The starting design was a 76-residue minibinder that laid two helices against a bacterial methylated-DNA--protein-cysteine methyltransferase, a DNA repair protein.

Target sequence: MIYTQHYESPLGGILLAADDIGLTGLWFEGQKYFARTLDAVHQEQETAVLSEARRWLDVYFGGQEPDFTPPLHPAGSAFQQEVWALLRRIPCGQTTTYGALAKQLAAERGLSRMSAQAVGGAVGYNVISIIIPCHRVVGTNGSLTGYAGGIDKKAALLRLEMKMMR

Starting binder sequence: QKISSKEREKIKRAARKLQEIIIELIIIRHELEQAIKEARRAGDKEAERILEKALKMITKIIKMVMEEKDKLEAAQ

All structures and effects described here were computed, not measured, with each outcome reflecting how a modelled interface was rated.

The binder's first helix supplied most of the contacts. Its Glu20 and Ile23 lay against target Met162, with Ile23 also reaching Leu158, while its Ile27 rested on target Arg159 and its Glu24 formed a salt bridge with that arginine. Binder Ile26 fitted against the target loop residues Val138, Gly142 and Leu144. Binder His30 touched target Leu144 and Ile151 and hydrogen-bonded to Asp152. Two binder side chains made hydrogen bonds to the target backbone: Arg29 to Asn141, and Gln19, which also leaned on target Gln94, to Gly93.

From the binder's second helix, Thr59 and Lys63 met target Asn141, Ile62 met Gly142, and Lys69 hydrogen-bonded to Gln94. Each step was made from, and compared with, the best design up to that point, called the parent sequence.

Step 1 combined p.Ile27Phe with p.Gln76Leu, and the variant was predicted to bind more weakly. Binder Ile27 had rested on target Arg159, whereas Gln76, at the end of the binder, had no lasting contact. The variant could not be placed on the target with confidence, so no new contacts could be read. The larger side chain at the interface was the likelier cause, although this pair alone could not establish that.

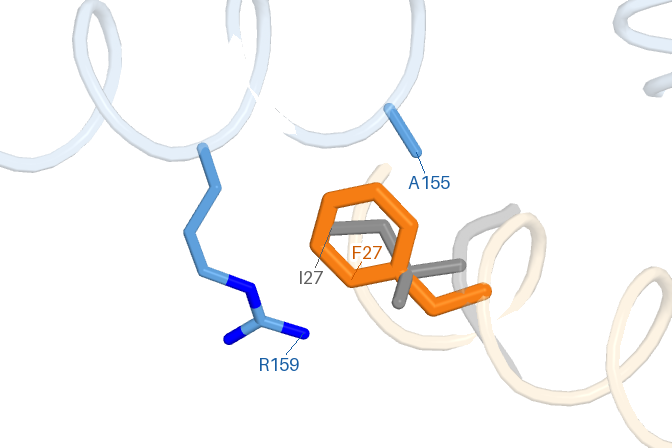
The p.Ile27Phe substitution is shown with target Ala155 and Arg159, with the old side chain in gray, the new one in orange and target residues in blue. Dashes in these pictures mark polar contacts in a single prediction; the text follows the consensus of the predictions, so the two can differ.

In step 2, p.Arg29Thr and p.Lys69Arg together left predicted binding about the same. The short threonine gave up the hydrogen bond to the backbone of target Asn141, and the new arginine only grazed target Thr95 instead of bonding to Gln94. Nearby contacts shifted too: binder His30 moved its packing from target Leu144 to Asp152, binder Ile62 moved from Gly142 to Asn141, and binder Lys63 left Asn141. The two lost hydrogen bonds therefore seemed dispensable in this setting, but with no gain the parent sequence was retained.

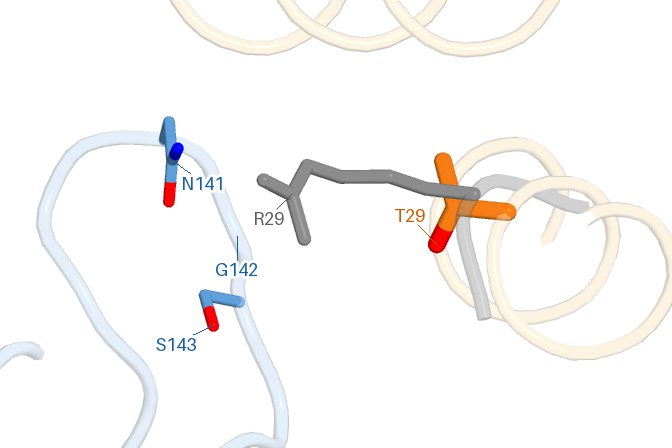
The p.Arg29Thr substitution is shown beside target Asn141, Gly142 and Ser143.

Step 3 made p.Ile27Phe alone, and it came out behind in the prediction. Where isoleucine had lain against target Arg159, the phenylalanine variant again had no reliable placement. This substitution was thus enough to lower predicted binding without any change at binder position 76. A rigid aromatic ring may have been harder to accommodate against the target helix than a compact aliphatic group.

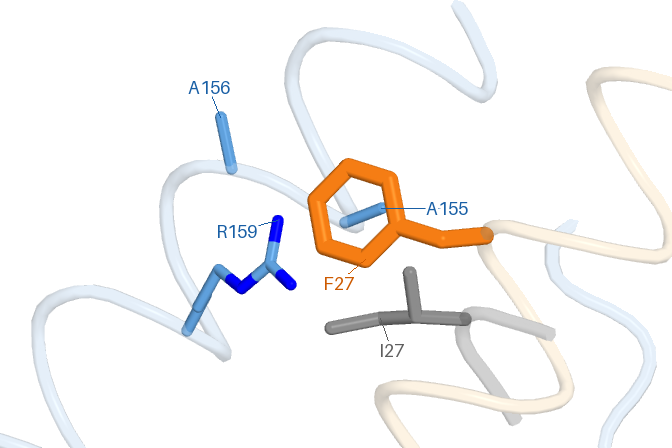
Target Ala155, Ala156 and Arg159 are drawn around p.Ile27Phe.

With p.Gln19Leu in step 4, predicted binding was much weaker. Binder Gln19 had hydrogen-bonded to the backbone of target Gly93 and lain against Gln94, and after the substitution the binder's position became uncertain. Leucine has no side-chain donor or acceptor, so a reasonable inference was that this stretch of target loop suited a polar partner better than a hydrocarbon.

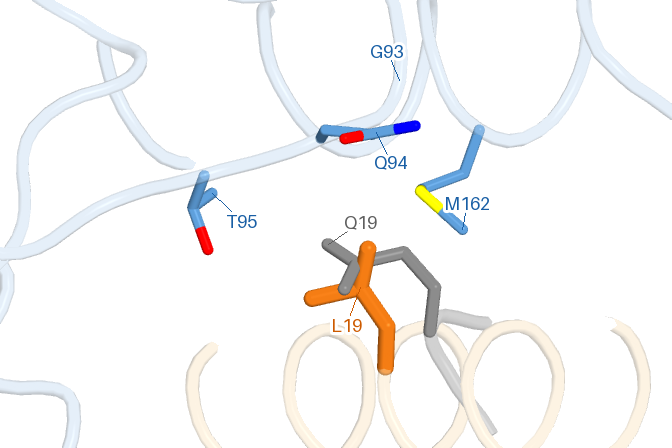
The p.Gln19Leu substitution is shown with target Gly93, Gln94, Thr95 and Met162.

Step 5 introduced p.Ile26Glu, which was predicted to be severely damaging. The isoleucine had sat against target Val138, Gly142 and Leu144, and no dependable arrangement emerged with glutamate. Burying a carboxylate means stripping away its water, and this largely nonpolar patch probably offered little in return.

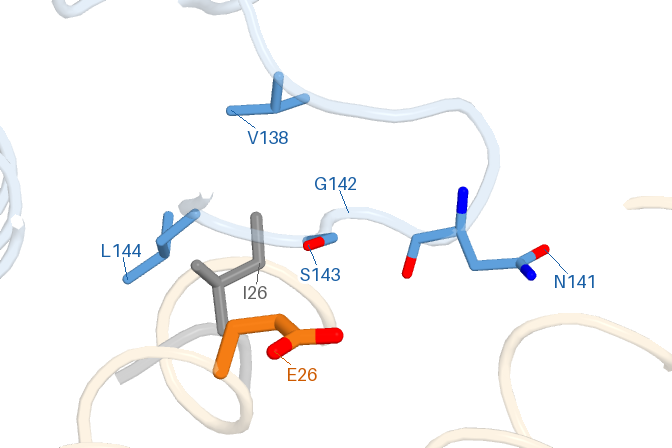
Target Val138, Asn141, Gly142, Ser143 and Leu144 are drawn with p.Ile26Glu.

Step 6 paired p.His30Ile with p.Lys69His and came out far behind in the prediction. Binder His30 had combined contact with target Leu144 and Ile151 with a hydrogen bond to Asp152, while binder Lys69 had bonded to target Gln94. The new complex was too uncertain to interpret. Because the Lys69 bond had been lost without evident cost in step 2, suspicion fell more on the removal of His30, but neither substitution was tested alone.

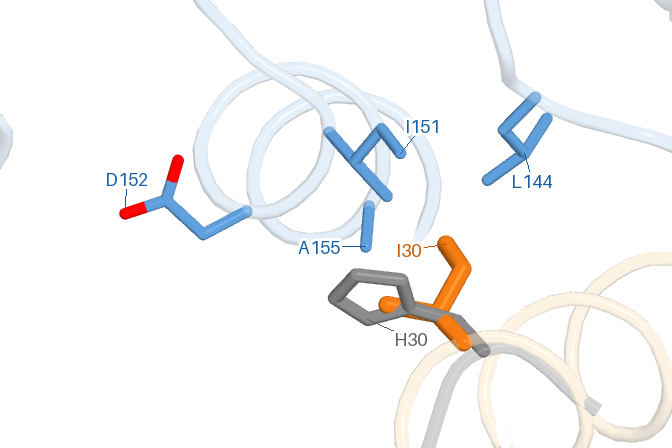
The p.His30Ile substitution is shown among target Leu144, Ile151, Asp152 and Ala155.

The variant of step 7, carrying p.Ile23Tyr and p.Arg29Pro, was predicted to bind more weakly. Binder Ile23 had touched target Leu158 and Met162, and binder Arg29 had bonded to the backbone of Asn141; their replacements could not be located reliably against the target. Tyrosine may have crowded a hydrophobic contact, and proline, which lacks a backbone amide hydrogen, may have disturbed the first helix. The two effects could not be separated.

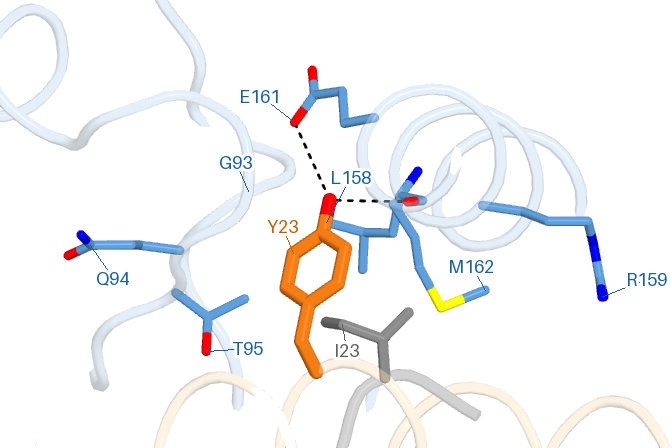
The p.Ile23Tyr substitution is shown with target residues including Gln94, Leu158, Arg159 and Met162.

In step 8, p.Gln19Asn and p.Ile26Tyr gave weaker predicted binding. The parent's contacts with target Gly93 and Gln94, and with the patch around target Leu144, gave way to an uncertain binding mode. Asparagine keeps the amide of glutamine but has a shorter reach, and tyrosine is considerably bulkier than isoleucine. Either change in shape could have been responsible.

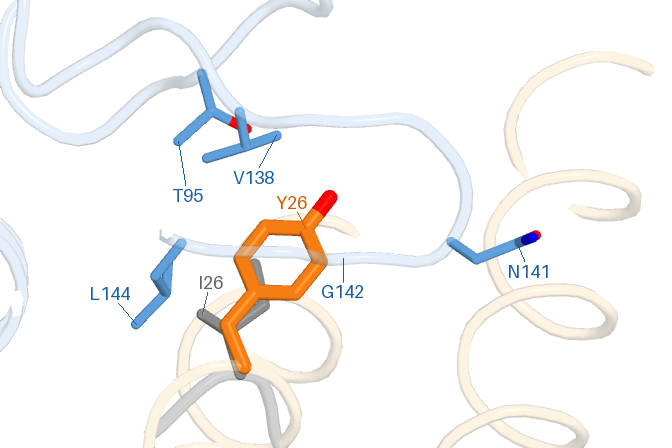
Target Thr95, Val138, Asn141, Gly142 and Leu144 are drawn around p.Ile26Tyr.

Step 9 tried p.Gln19Met, and the prediction put it far behind. Methionine is flexible and close to glutamine in length, but its side chain cannot donate a hydrogen bond to the backbone of target Gly93, and the variant found no convincing position. Together with the leucine result, this suggested that the polar amide mattered at binder position 19 and that filling the space was not enough. The starting design remained the parent sequence.

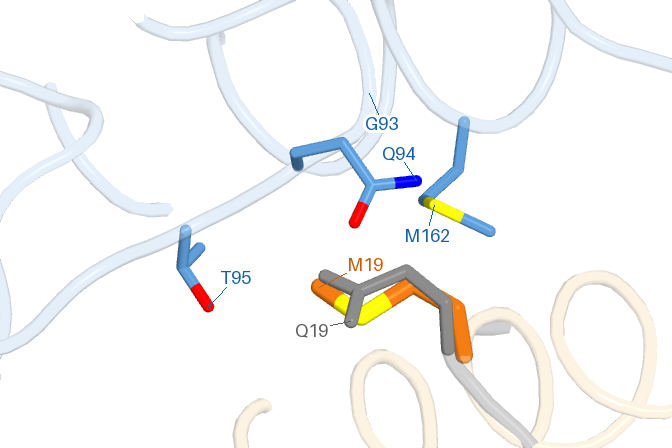
The p.Gln19Met variant is laid onto the earlier design's pose, with target Gly93, Gln94, Thr95 and Met162.

Step 10 combined p.Gln34Lys with p.Lys63Met, and the variant was predicted to bind more tightly. Binder Gln34 had made no consistent contact, whereas lysine there formed a salt bridge with target Asp152. Binder Met63 lay against target Asn141, as the lysine before it had. The new charge pair was an appealing explanation, though the credit could not be divided between the substitutions. Binder Gln19 also lost its bond to target Gly93, so that bond alone was unlikely to explain the earlier sensitivity of position 19. Both substitutions were carried into the new parent sequence.

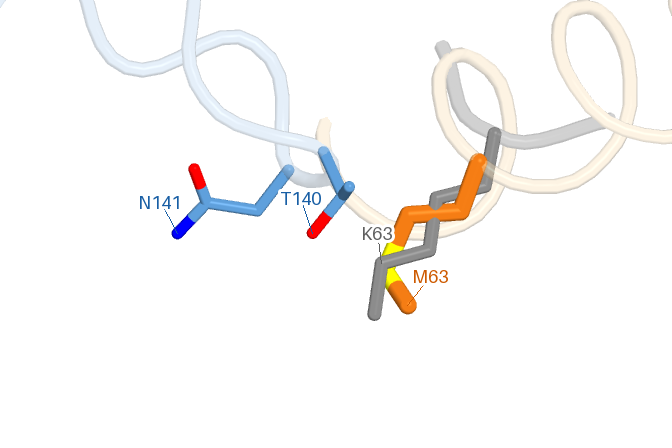
The p.Lys63Met substitution is shown next to target Thr140 and Asn141.

After p.Glu20Lys in step 11, predicted binding was much stronger. In the parent sequence, binder Glu20 only brushed target Met162. Lysine lay along both Met162 and Met165 and hydrogen-bonded to the backbone of Met165. Its construction plausibly suited the site, since a run of methylene groups can cover methionine side chains while the terminal amino group reaches a carbonyl. Neighbours gained as well: binder Arg16 and Gln19 both came against target Met165, and Gln19 recovered its bond to Gly93. The substitution joined the parent sequence.

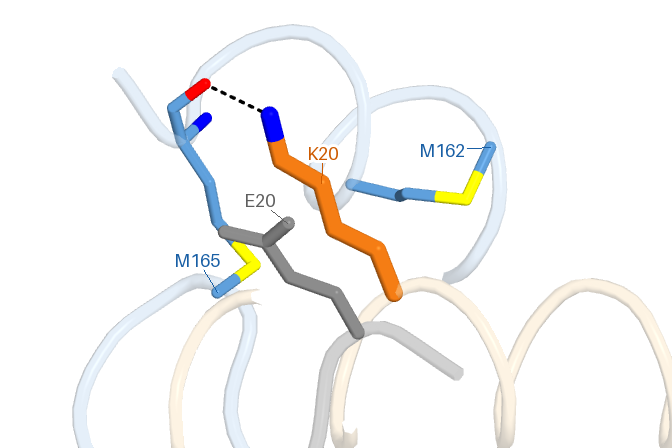
Target Met162 and Met165 are drawn with p.Glu20Lys.

Step 12 made p.Arg16Asp and p.Lys20Asn, a pair predicted to be very damaging. Binder Asp16 left target Met165 and scarcely reached Gln94, while binder Asn20 kept contact with Met162 but neither touched nor bonded to Met165. Binder Gln19 lost its own contact with Met165 and its bond to Gly93. A new salt bridge between binder Glu24 and target Arg166 did not make up the difference. The shorter side chains apparently could not hold the target's C-terminal segment, although their separate shares were unknown.

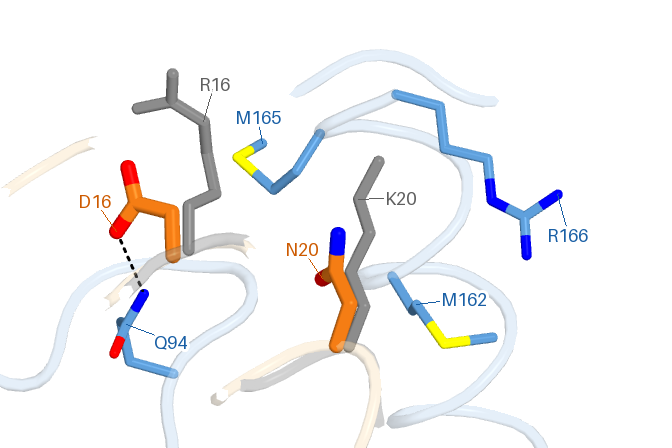
The p.Lys20Asn and p.Arg16Asp substitutions are shown with target Gln94, Met162, Met165 and Arg166.

In step 13, p.Ile26Leu was predicted to be tolerated, with no clear gain or loss. Leucine touched target Gly142 and Leu144, just as isoleucine did in the parent sequence. Set beside the glutamate variant and the pair containing tyrosine, this suggested that aliphatic character and moderate size mattered more than the position of the branch. Isoleucine was retained.

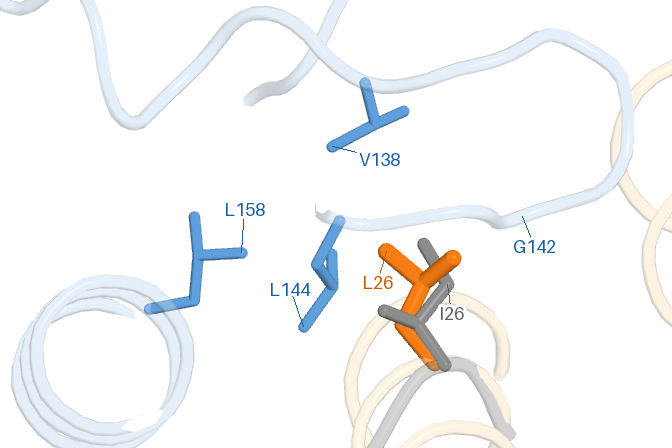
The p.Ile26Leu substitution is shown among target Val138, Gly142, Leu144 and Leu158.

Step 14 applied p.Ile27Phe to the updated parent sequence, and predicted binding was weaker. This time the contacts could be read: the ring kept the contact with target Arg159 and added Ala155, and binder Glu24 regained a salt bridge with Arg159. These additions did not explain the loss. The outcome nevertheless agreed with steps 1 and 3, and showed that extra contacts need not mean a better predicted fit.

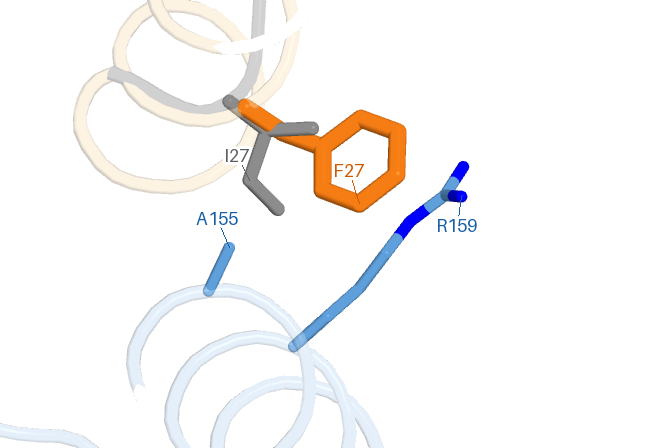
Target Ala155 and Arg159 are drawn beside p.Ile27Phe.

Step 15 brought together p.Glu24Leu and p.Ile26Leu, and came out level in the prediction. Binder Leu24 lay against target Met162 as the glutamate had, and binder Leu26 preserved the contacts with Gly142 and Leu144. Glu24 formed no steady salt bridge in this parent sequence, which may be why its charge could be spared. Neither substitution was carried forward.

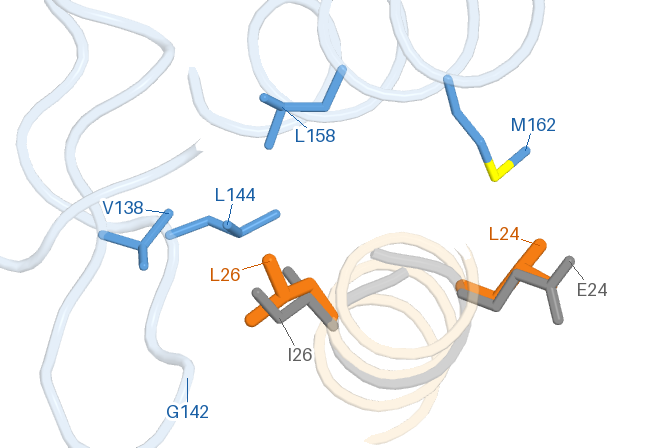
The p.Ile26Leu and p.Glu24Leu substitutions are shown with target Val138, Gly142, Leu144, Leu158 and Met162.

With p.Ile3Leu in step 16, predicted binding was essentially unchanged. Position 3 lay in a loop near the binder's N terminus, and neither side chain made a persistent contact with the target. A conservative exchange away from the interface presumably had little to act on, and the parent sequence stayed as it was.

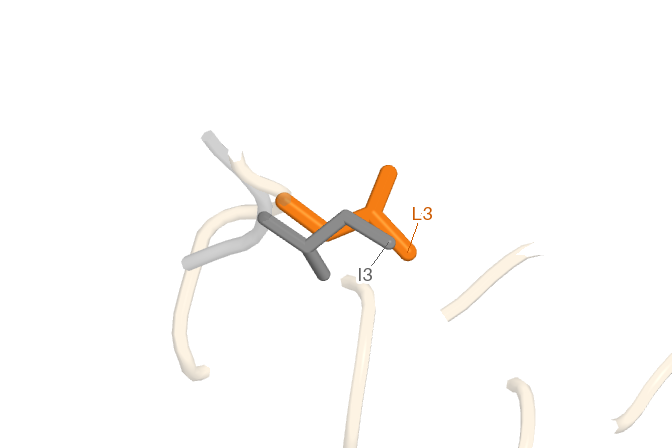
The p.Ile3Leu substitution is shown with no target residue close enough to be drawn.

The best design overall was the one from step 11, carrying p.Glu20Lys, p.Gln34Lys and p.Lys63Met. Its interface was modelled with confidence, and it was predicted to bind much more tightly than the starting design.

Final binder sequence: QKISSKEREKIKRAARKLQKIIIELIIIRHELEKAIKEARRAGDKEAERILEKALKMITKIIMMVMEEKDKLEAAQ

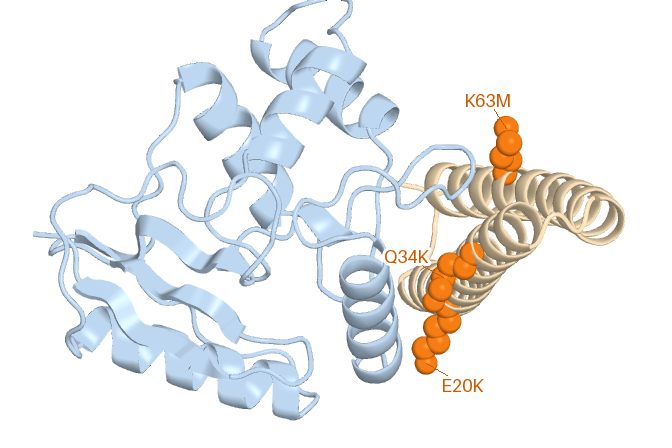
The whole final complex is shown with the target in pale blue, the binder in pale orange and the side chains that differ from the start as orange spheres.

Taken together, the predictions favored a first helix with a compact aliphatic centre: binder Ile23 against target Leu158 and Met162, isoleucine or leucine at binder position 26 against Gly142 and Leu144, and binder Ile27 against Arg159. On one side they favored glutamine at position 19, bonding to target Gly93 and Thr95, and lysine at position 20, reaching target Met162 and Met165 with binder Arg16 alongside. On the other side, the favored design met target Asp152 with His30 and Lys34, while its second helix covered target Asn141 and Gly142 with Thr59, Ile62 and Met63. The evidence for binder positions 16, 23, 30, 34 and 63 came only from paired substitutions, and positions 59 and 62 were never varied.

Binder positions 3, 24, 29 and 69 each accepted a replacement with little predicted effect. The predictions disfavored leucine or methionine at 19, a negative charge at 26 and phenylalanine at 27. With the lesser certainty of paired changes, they also argued against tyrosine at 23 or 26, proline within the first helix, removal of His30, and shorter side chains at 16, 19 and 20.